User: The target is an Hpt domain-containing protein from Hyphomicrobiales, and the binder is an 86-residue minibinder.
Target sequence: MAEDAAVLNEAHLDRQTMHNEALKVEILSLFVTEADRLLNQVKEAKTSSARGERVHALKGLARNVGAERLALAAARTEERLKAEGCDLAPLEAAVQEVVRYLART
Starting binder sequence: SKKIIQARRRYLLAQMILSYLLVIEDKMTKKEKEKFEEAKDFYEEIGIDFDEVLKEAKKYYNDDKKYEKFFKKLDKKFDKKVKEAA

In silico complex, binder last:
């Protein structure tokens, strides 16, 4: 369920980075930069196909780092793009949720 | 050791790049192409066939469970290669 999804699965990320804090910080810094870039590309896309590709890419990035709530928001956005007219606010909110989470640490 | 951490760093960066660029079929930006080439160079440097990685990843990308299973398998290949180099 959505309430079981973490903003960031830190245990997973700690294992991936071999508990090296500098590596974890580097990976998360790159994630934030790329997530923001992909979100902007979603918003700027001129076709439904291009937008769908960038939403799908953002989902992949989120899954890679363990941003589970963002991955769910991206998956829901993918489905809504298929149905017609898409509200990107939930996707944008989920990106900001991760950014705010990281700023507090 | 430092060498193991650096190898893990390169692997994680390559895996991250693959996680989002392999589905962009429309147009990659110049920077995206450069990152994609870096990932390719890394896999080939450690003796993993990048064309096969792409083919398998594309086959399973839309099936979340198979895609995760594929990346776990790739993790094991990476770990084996690092162990052999040690």
């Amino acid at each position: 369920m959505a309430e079981d999804a973490a903003v960031l699965n830190e245990a997973h990320l700690d294992r991936q980075t071999m508990h090296n804090e500098a590596l974890k910080v580097e990976i998360l810094s790159l994630f934030v930069t790329e997530a923001d870039r992909l979100l902007n590309q979603v918003k700027e896309a001129k076709t439904s196909s291009a937008r769908g590709e960038r939403v799908h890419a953002l989902k992949g990035l989120a899954r890679n780092v363990g941003a589970e709530r963002l991955a769910l928001a991206a998956a829901r956005t993918e489905e809504r793009l298929k149905a017609e007219g898409c509200d990107l606010a939930p996707l944008e909110a989920a990106v900001q949720e991760v950014v705010r989470y990281l700023a507090r640490t | 050791s430092k060498k193991i951490i650096q190898a893990r760093r390169r692997y994680l960066l390559a895996q991250m790049i693959l996680s989002y660029l392999l589905v962009i079929e429309d147009k990659m930006t110049k920077k995206e192409k450069e990152k994609f080439e870096e990932a390719k160079d890394f896999y080939e440097e450690i003796g993993i066939d990048f064309d096969e990685v792409l083919k398998e990843a594309k086959k399973y990308y839309n099936d979340d469970k198979k895609y995760e299973k594929f990346f776990k398998k790739l993790d094991k290949k990476f770990d084996k290669k690092v162990k052999e180099a040690a």
Structures and outcomes alike are computed: each complex was modelled and its interface judged from the model, with nothing measured in a laboratory.

User: Take Arg9Glu + Leu12Arg + Glu32Asp + Asp64Glu. On the binder's first helix, Arg9 pairs with the target's Glu26 and lies on Leu23, while Leu12 nestles among Gln16, Thr17, Leu23 and Ile27. On helix 2, Glu32 bridges Arg37 and Arg54; on helix 4, Asp64 pairs with Arg63. How is predicted binding affected?

Model: Negatively, and by a large margin. The model can't settle on a way to dock this mutant, so there are no new contacts to read. A likely factor is charge: Glu9 would face the target's Glu26, and Arg12 would put a charge among greasy residues. The four substitutions can't be separated, and the working design stays as it was.

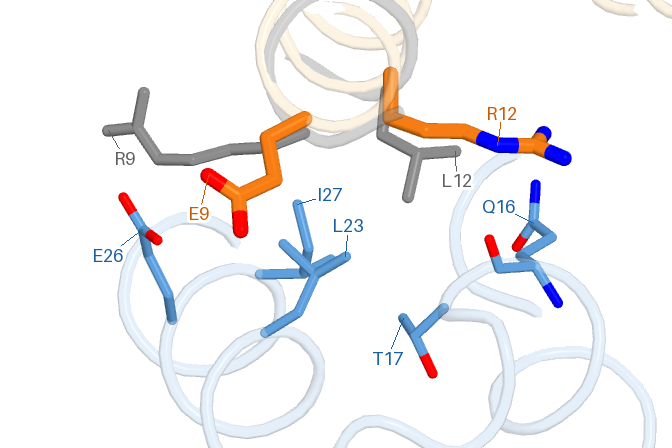
Arg9Glu and Leu12Arg laid onto the earlier design's pose, with old side chains gray, new ones orange, and the target's Gln16, Thr17, Leu23, Glu26 and Ile27 blue. Dashes in these pictures mark polar contacts in a single prediction; only those that persist from model to model count as bonds in the text.

User: Does Glu32Asp + Asp41Glu reduce how well the binder is predicted to hold the target? Glu32 has its two arginine partners, and Asp41, also on helix 2, has no steady target contact.

Model: Yes, the predicted hold is reduced. Asp32 keeps the salt bridge to the target's Arg37 but loses Arg54, and now sits near the like-charged Glu34. Glu41 still touches nothing steadily. Asp is one carbon shorter than Glu, which may be why it fails to serve both arginines. Glu32 stays.

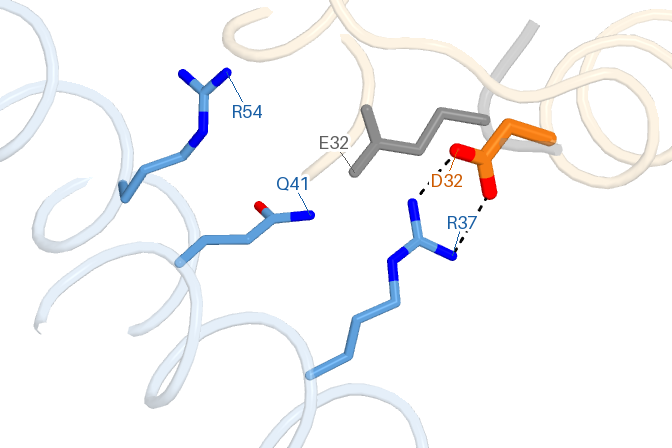
Glu32Asp beside the target's Arg37, Gln41 and Arg54.

User: Sort Arg8Tyr + Lys35Leu by prediction: stronger binder, weaker binder, or no change. Arg8, on helix 1, hydrogen-bonds to the backbone of the target's Gln16 and lies against Met18. Lys35, on helix 2, forms a salt bridge with Glu34.

Model: Weaker binder, by a large predicted margin. Tyr8 still rests on Met18 but loses the hydrogen bond, and Leu35 has no steady partner. Leu carries no charge, so it can't answer the target's Glu34. Both losses may matter; the mutant is dropped.

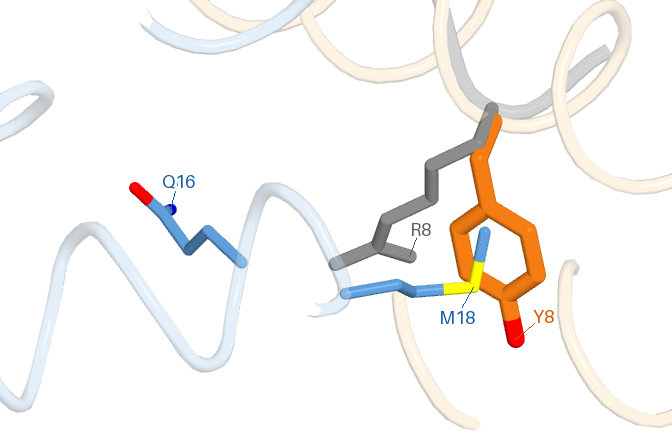
Arg8Tyr beside the target's Gln16 and Met18.

User: Is predicted binding diminished in the Asp26Glu + Glu32Asp mutant? Asp26 sits in the loop after helix 1, uncomfortably near the target's Glu53, another acid. Glu32 holds Arg37 and Arg54.

Model: Yes, diminished. Glu26 no longer sits close to Glu53, but Asp32 again keeps only Arg37. Lys27 also loses its backbone hydrogen bond to Arg54. The weakened grip on Arg54 may outweigh the eased repulsion, though the pair isn't separated. The working design stands.

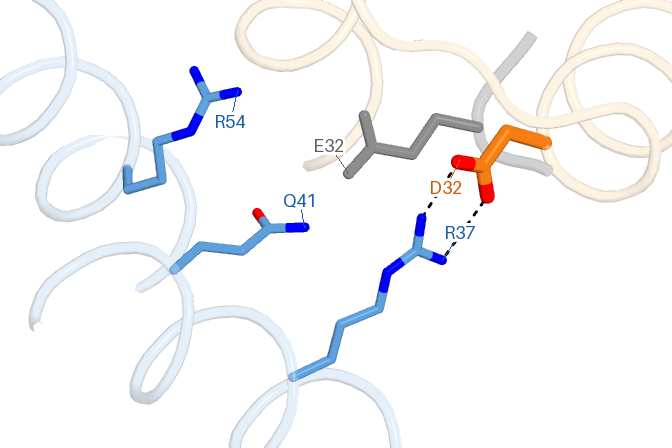
Glu32Asp beside the target's Arg37, Gln41 and Arg54.

User: How is predicted binding affected by Tyr20Met + Glu32Asp? Tyr20, midway along helix 1, hydrogen-bonds to the target's Glu34 and lies against Leu38, Ala57 and Leu61. Glu32 still has both arginines.

Model: Negatively. Met20 keeps its contact with Glu34, Leu38 and Leu61 but gives up Ala57 and the hydrogen bond, since its side chain has no hydroxyl. Asp32 once more reaches only Arg37. Either substitution could be to blame, so neither is adopted.

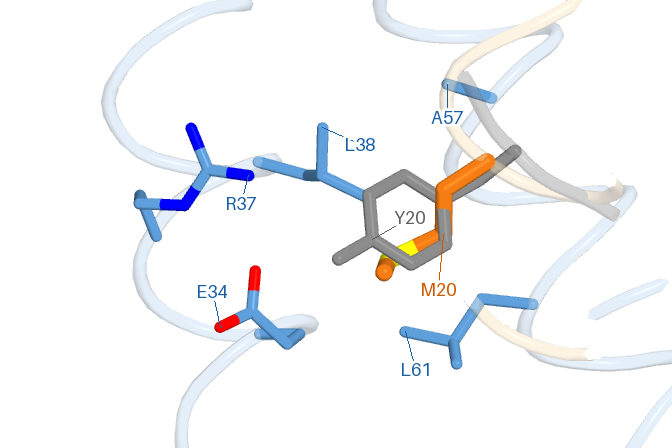
Tyr20Met beside the target's Glu34, Arg37, Leu38, Ala57 and Leu61.

User: Does Arg8Tyr + Lys35Arg reduce the binder's predicted hold? Arg8 bonds to Gln16's backbone and touches Met18; Lys35 pairs with Glu34.

Model: Yes, it is reduced, though less than with Tyr8 and Leu35 together. Arg35 preserves the salt bridge to the target's Glu34, which plausibly explains the smaller drop. Tyr8 again touches Met18 without the hydrogen bond, and the binder's Ile4 and Ile5 both come away from Met18. Arg8 and Lys35 remain.

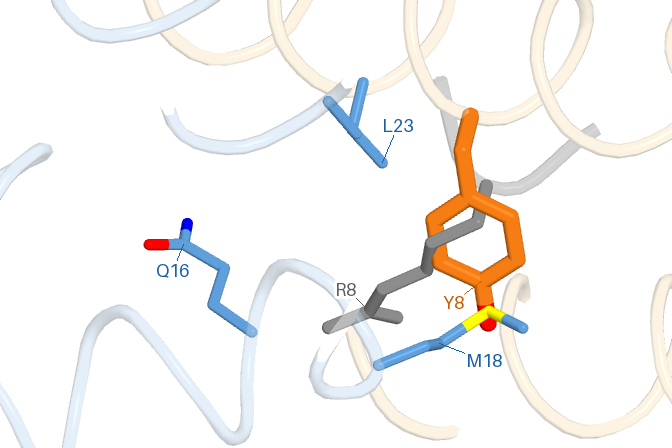
Arg8Tyr beside the target's Gln16, Met18 and Leu23.

User: Which predicted bin suits Arg8Met + Leu12Asp + Asp26Ser + Met28Leu: stronger, weaker, or no change? Arg8 and Leu12 hold their helix 1 contacts, Asp26 sits near the target's Glu53, and Met28, in the same loop, only grazes Arg54.

Model: Weaker, with a large predicted drop. No trustworthy docked arrangement emerges, so new contacts can't be described. Asp12 would bring a charge to the greasy patch around Leu23 and Ile27, a plausible cause, but four changes came together. None is kept.

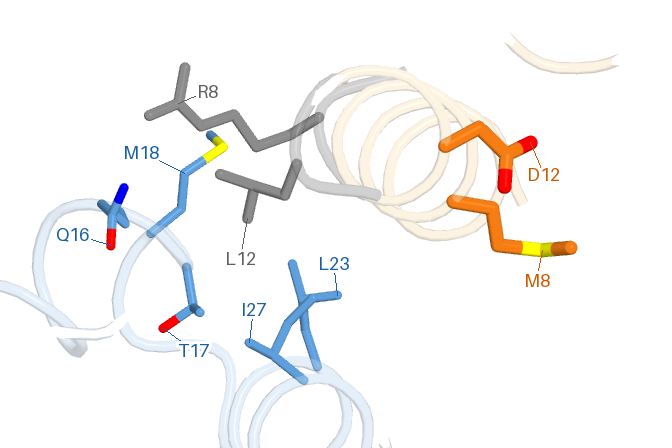
Arg8Met and Leu12Asp laid onto the earlier design's pose, near the target's Gln16, Thr17, Met18, Leu23 and Ile27.

User: Is predicted binding diminished by Ser19Glu + Ile24Val + Glu32Met + Tyr67Glu? On helix 1, Ser19 touches the target's Asn64 and Ile24 covers Arg54 and Ala57. Glu32 has its arginines, and Tyr67, on helix 4, lies against Arg63.

Model: Yes, greatly diminished. Glu19 shifts to Gly60, the smaller Val24 only skims Glu53 and Arg54, and Met32 merely grazes Arg37. Glu67 gains a hydrogen bond to His56. Losing the negative charge at 32 probably hurts, but the bundle hides each share. The working design is unchanged.

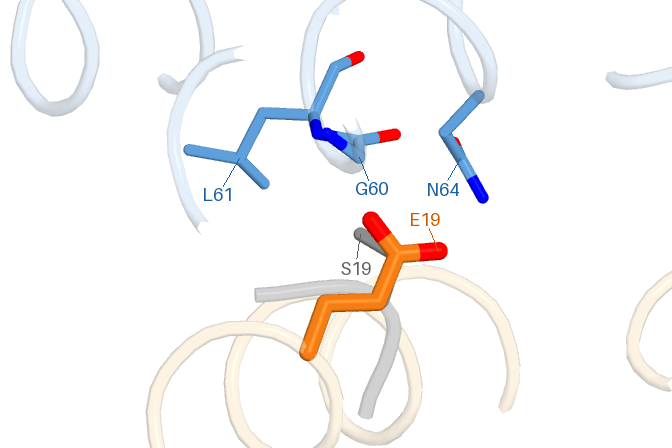
Ser19Glu beside the target's Gly60, Leu61 and Asn64.

User: How is predicted binding affected by Ile5Val + Tyr20Met? Ile5, near the start of helix 1, touches the target's Met18 and Asn20. Tyr20 has its Glu34 hydrogen bond and its greasy neighbours.

Model: Positively. Val5 keeps Met18 but not Asn20, while Met20 holds Glu34, Leu38 and Leu61. The contact list actually shrinks, so it doesn't explain the gain; perhaps flexible, greasy Met simply suits Leu38 and Leu61. Both substitutions are carried forward, with credit undivided.

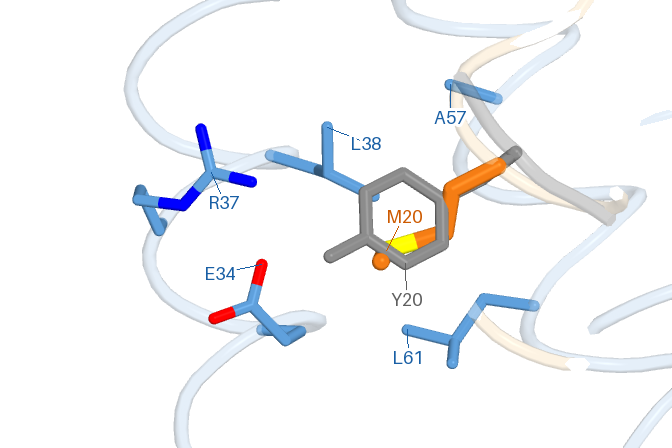
Tyr20Met beside the target's Glu34, Arg37, Leu38, Ala57 and Leu61.

User: From that new working design, does Val5Ile + Tyr67Phe reduce the predicted hold? Val5 touches Met18, and Tyr67 lies against Arg63.

Model: No, the predicted hold is essentially unaffected. Ile5 regains Asn20 alongside Met18, while Phe67 loses steady contact with the target's Arg63. A small gain and a small loss may cancel. The working design keeps Val5 and Tyr67.

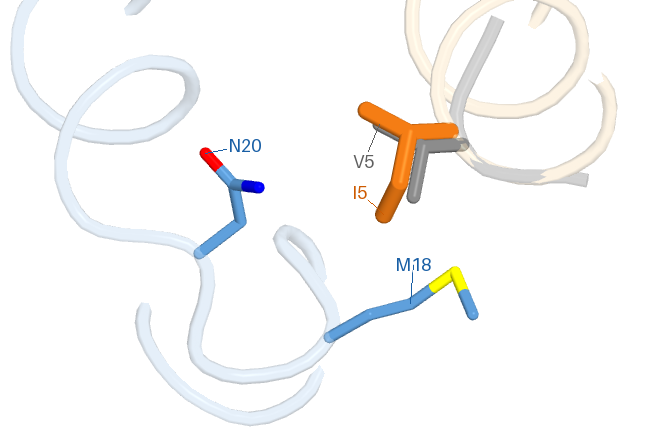
Val5Ile beside the target's Met18 and Asn20.

User: Sort Val5Ile + Ser19Ala + Ile24Leu + Tyr43Phe by prediction. Val5 touches Met18, Ser19 now rests on Gly60, Ile24 on Arg54, and Tyr43, on helix 2, has no steady target contact.

Model: Stronger binder. Ile5 reaches Met18 and Asn20, Ala19 touches Asn64, and Leu24 covers Glu53, Arg54 and Ala57. Phe43 still meets nothing on the target. The broader contact at Leu24 may contribute, but no single substitution earns the credit. All four are carried forward.

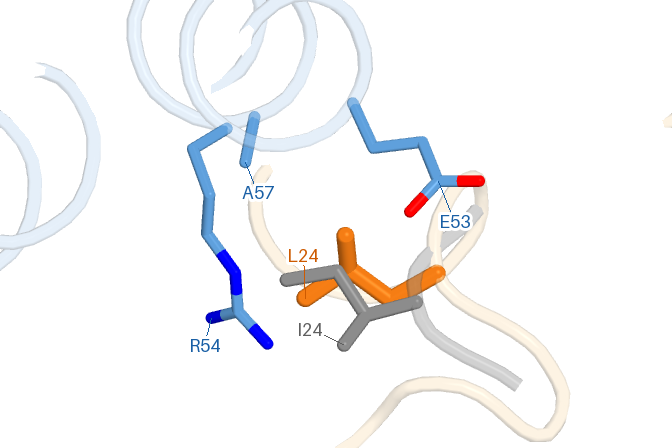
Ile24Leu beside the target's Glu53, Arg54 and Ala57.

User: Is predicted binding diminished by Ile4Leu + Ile17Val? Both sit on helix 1; Ile4 touches the target's Met18, and Ile17 has no steady target contact.

Model: No, it is about the same. Leu4 still covers Met18, and Val17 still touches nothing steadily. These are swaps between similar greasy side chains, so little change is unsurprising. The working design keeps both isoleucines.

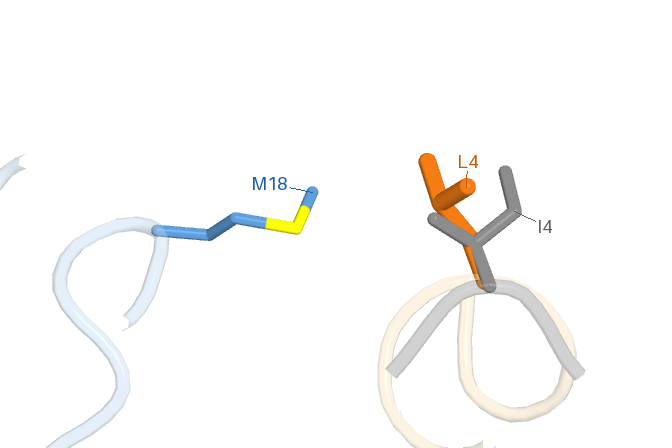
Ile4Leu beside the target's Met18.

User: How is predicted binding affected by Arg8Gln + Gln15Met + Glu32Asp + Asp64Ala? In the working design, Arg8 bonds to Gln16's side chain and backbone and touches Met18. Gln15 hydrogen-bonds to Gln16 and Asn64, Glu32 holds two arginines, and Asp64 pairs with Lys59 and Arg63.

Model: Negatively, and heavily. The complex can't be modelled with any certainty, so no new contacts can be listed. Several polar or charged partnerships are put at risk at once, notably Asp64's, because Ala has no charge to offer. Which loss matters most is unknown, and all four are dropped.

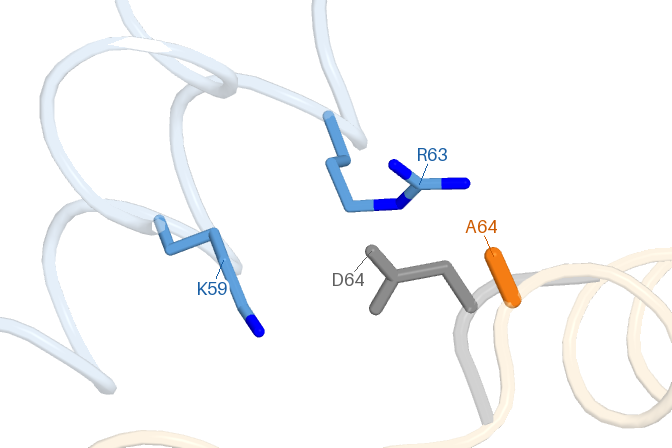
Asp64Ala laid onto the earlier design's pose, near the target's Lys59 and Arg63.

User: Does Ala19Gly + Glu32Gln reduce the predicted hold? Ala19 touches Asn64, and Glu32 bridges Arg37 and Arg54.

Model: Yes, by a large margin. Gly19, with no side chain beyond hydrogen, only skims Ala57, Gly60 and Asn64. Gln32 loses every steady target contact; being neutral, it can't form salt bridges with the arginines. That is a likely contributor, though not an isolated one. Ala19 and Glu32 stay.

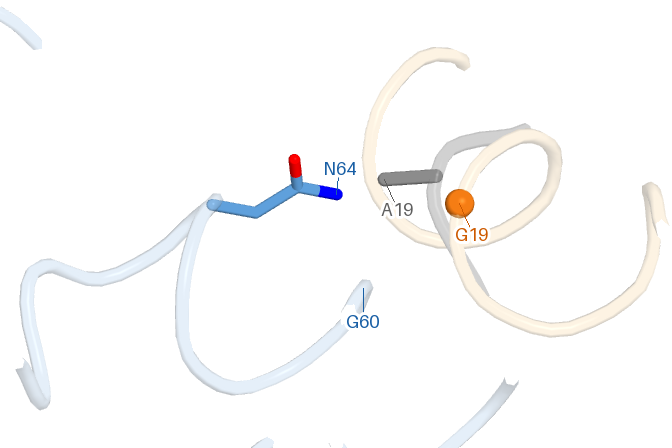
Ala19Gly beside the target's Gly60 and Asn64.

User: Which predicted bin for Leu13Lys + Glu32Gln? Leu13, on helix 1, rests on the target's Leu30; Glu32 has its arginine pair.

Model: Weaker binder, again by a lot. Lys13 keeps Leu30 and even gains a salt bridge with Glu26, yet Gln32 is left without steady contact. Neutral Gln32 is a reasonable suspect, since it also featured in the previous large drop. Neither substitution is adopted.

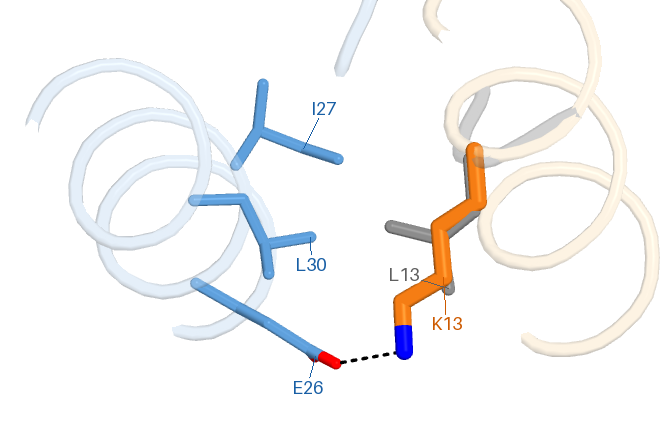
Leu13Lys beside the target's Glu26, Ile27 and Leu30.

User: Is predicted binding diminished by Ala19Phe + Val23Ala? Ala19 touches Asn64, while Val23, one turn further along helix 1, covers His56 and Ala57.

Model: No, it is practically undiminished. Phe19 now lies on Gly60 and Arg63, and Ala23 keeps His56 but loses Ala57. The larger side chain at 19 may offset the smaller one at 23. With no clear gain, the working design stays put.

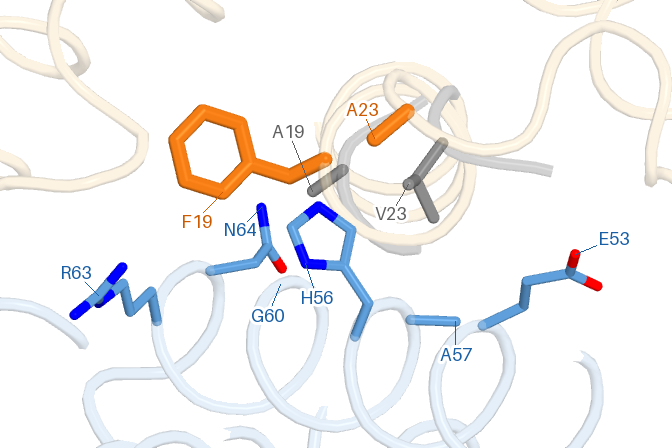
Ala19Phe and Val23Ala beside the target's Glu53, His56, Ala57, Gly60, Arg63 and Asn64.

User: How is predicted binding affected by Leu12Asn + Lys27Asp? Leu12 sits among Gln16, Thr17, Leu23 and Ile27. Lys27, in the loop after helix 1, pairs with Glu53, and its backbone hydrogen-bonds to Arg54.

Model: Negatively, by a large margin. Asn12 bonds to Gln16's backbone but keeps only Ile27 from its old surroundings. Asp27 retains the backbone bond yet places an acid near the target's Glu53. Lost greasy contact and new repulsion are both plausible causes. Leu12 and Lys27 remain.

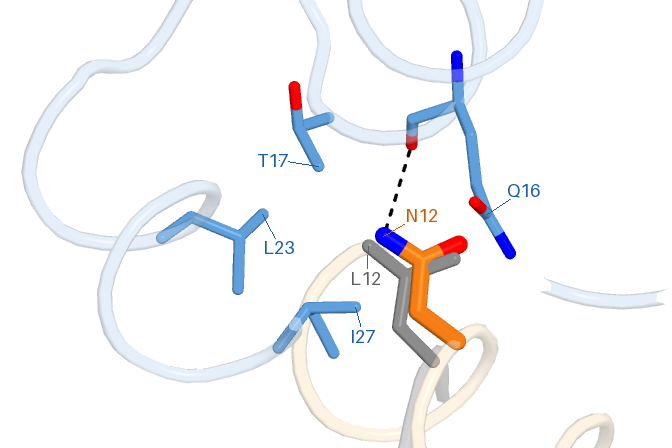
Leu12Asn beside the target's Gln16, Thr17, Leu23 and Ile27.

User: Does Lys27Glu + Glu32Asp reduce the predicted hold? Lys27 pairs with Glu53 and Glu32 with Arg37 and Arg54.

Model: No, it is roughly unaffected. Asp32 keeps only Arg37, but Glu27 forms its own salt bridge with Arg54. One acid may be covering for the other's shortfall, at the cost of Lys27's pairing with Glu53. The working design is unchanged.

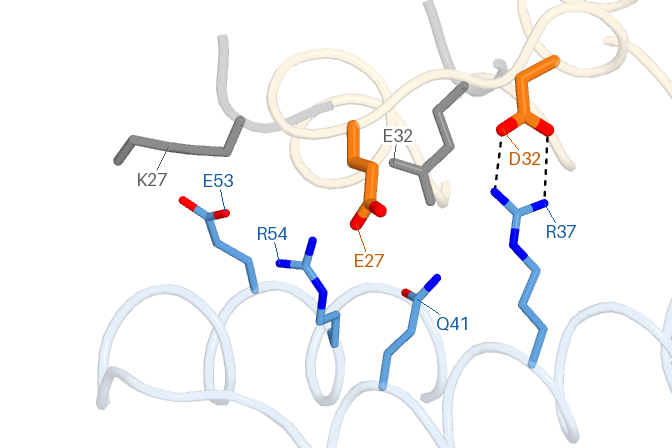
Lys27Glu and Glu32Asp beside the target's Arg37, Gln41, Glu53 and Arg54.

User: Sort Arg9Lys + Leu12Lys by prediction. Arg9 pairs with Glu26 and touches Leu23; Leu12 fills its greasy spot.

Model: Weaker binder. Lys9 keeps both the salt bridge to Glu26 and the touch on Leu23, but Lys12 retains only Gln16. Since Lys9 preserves most of its role, the charge at 12 is the likelier problem. Neither is kept.

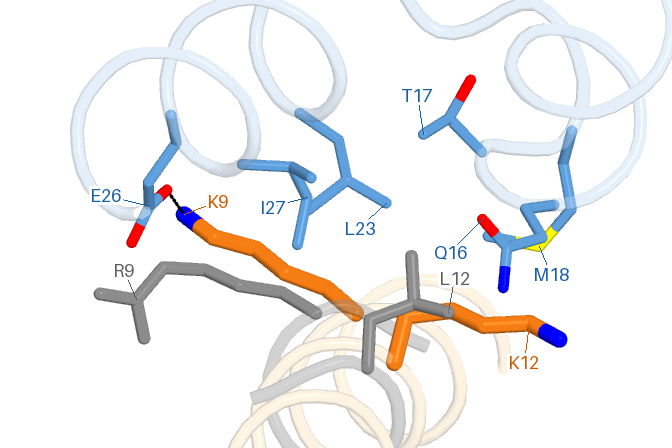
Arg9Lys and Leu12Lys beside the target's Gln16, Thr17, Met18, Leu23, Glu26 and Ile27.

User: Which design finishes as the overall best?

Model: The one carrying Ser19Ala, Tyr20Met, Ile24Leu and Tyr43Phe, with Ile5 back to its starting identity. It is predicted to bind far better than the start.
Final binder sequence: SKKIIQARRRYLLAQMILAMLLVLEDKMTKKEKEKFEEAKDFFEEIGIDFDEVLKEAKKYYNDDKKYEKFFKKLDKKFDKKVKEAA

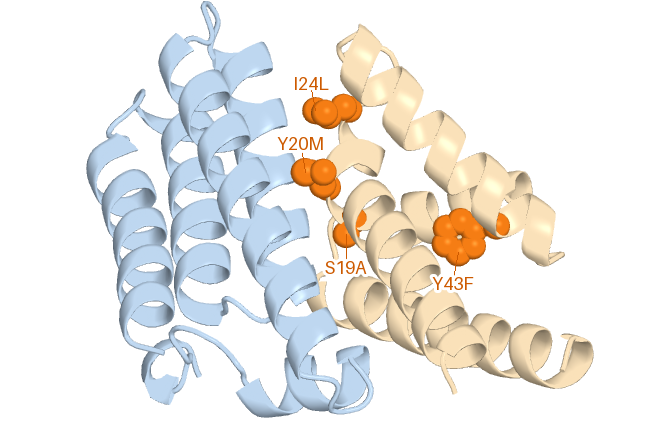
The whole final complex, target pale blue and binder pale orange, with Ala19, Met20, Leu24 and Phe43 as orange spheres.

User: What does this target want from a binder?

Model: The predictions favor a greasy stripe along helix 1, flanked by well-matched charges.

Leu12 is the clearest case: Arg, Asp, Asn and Lys there all came with predicted losses, though always alongside other changes. Keep it greasy, facing Leu23 and Ile27. Positions 4 and 5 also want greasy side chains against Met18, but swaps among Ile, Leu and Val seem tolerated. Met20 and Leu24 belong to the best design, facing Leu38 and Leu61, and Arg54 and Ala57 respectively. Position 19 accepts Ala, and perhaps Phe when 23 shrinks; Gly and Glu appeared only in poor combinations.

Among the charges, Glu32 should keep its length and its negative charge to hold both Arg37 and Arg54. Asp went with weaker predictions except when Glu27 took over Arg54, and neutral Gln or Met went with large drops. Arg8 looks worth keeping for Gln16, and a positive residue at 35 suits Glu34. Position 9 favors a positive charge facing Glu26, and Asp64 suits Lys59 and Arg63, but neither was tested alone.

Avoid placing charges in the greasy patch around Leu23 and Ile27, acids against Glu26 or Glu53, and neutral residues where the target offers Arg37 and Arg54.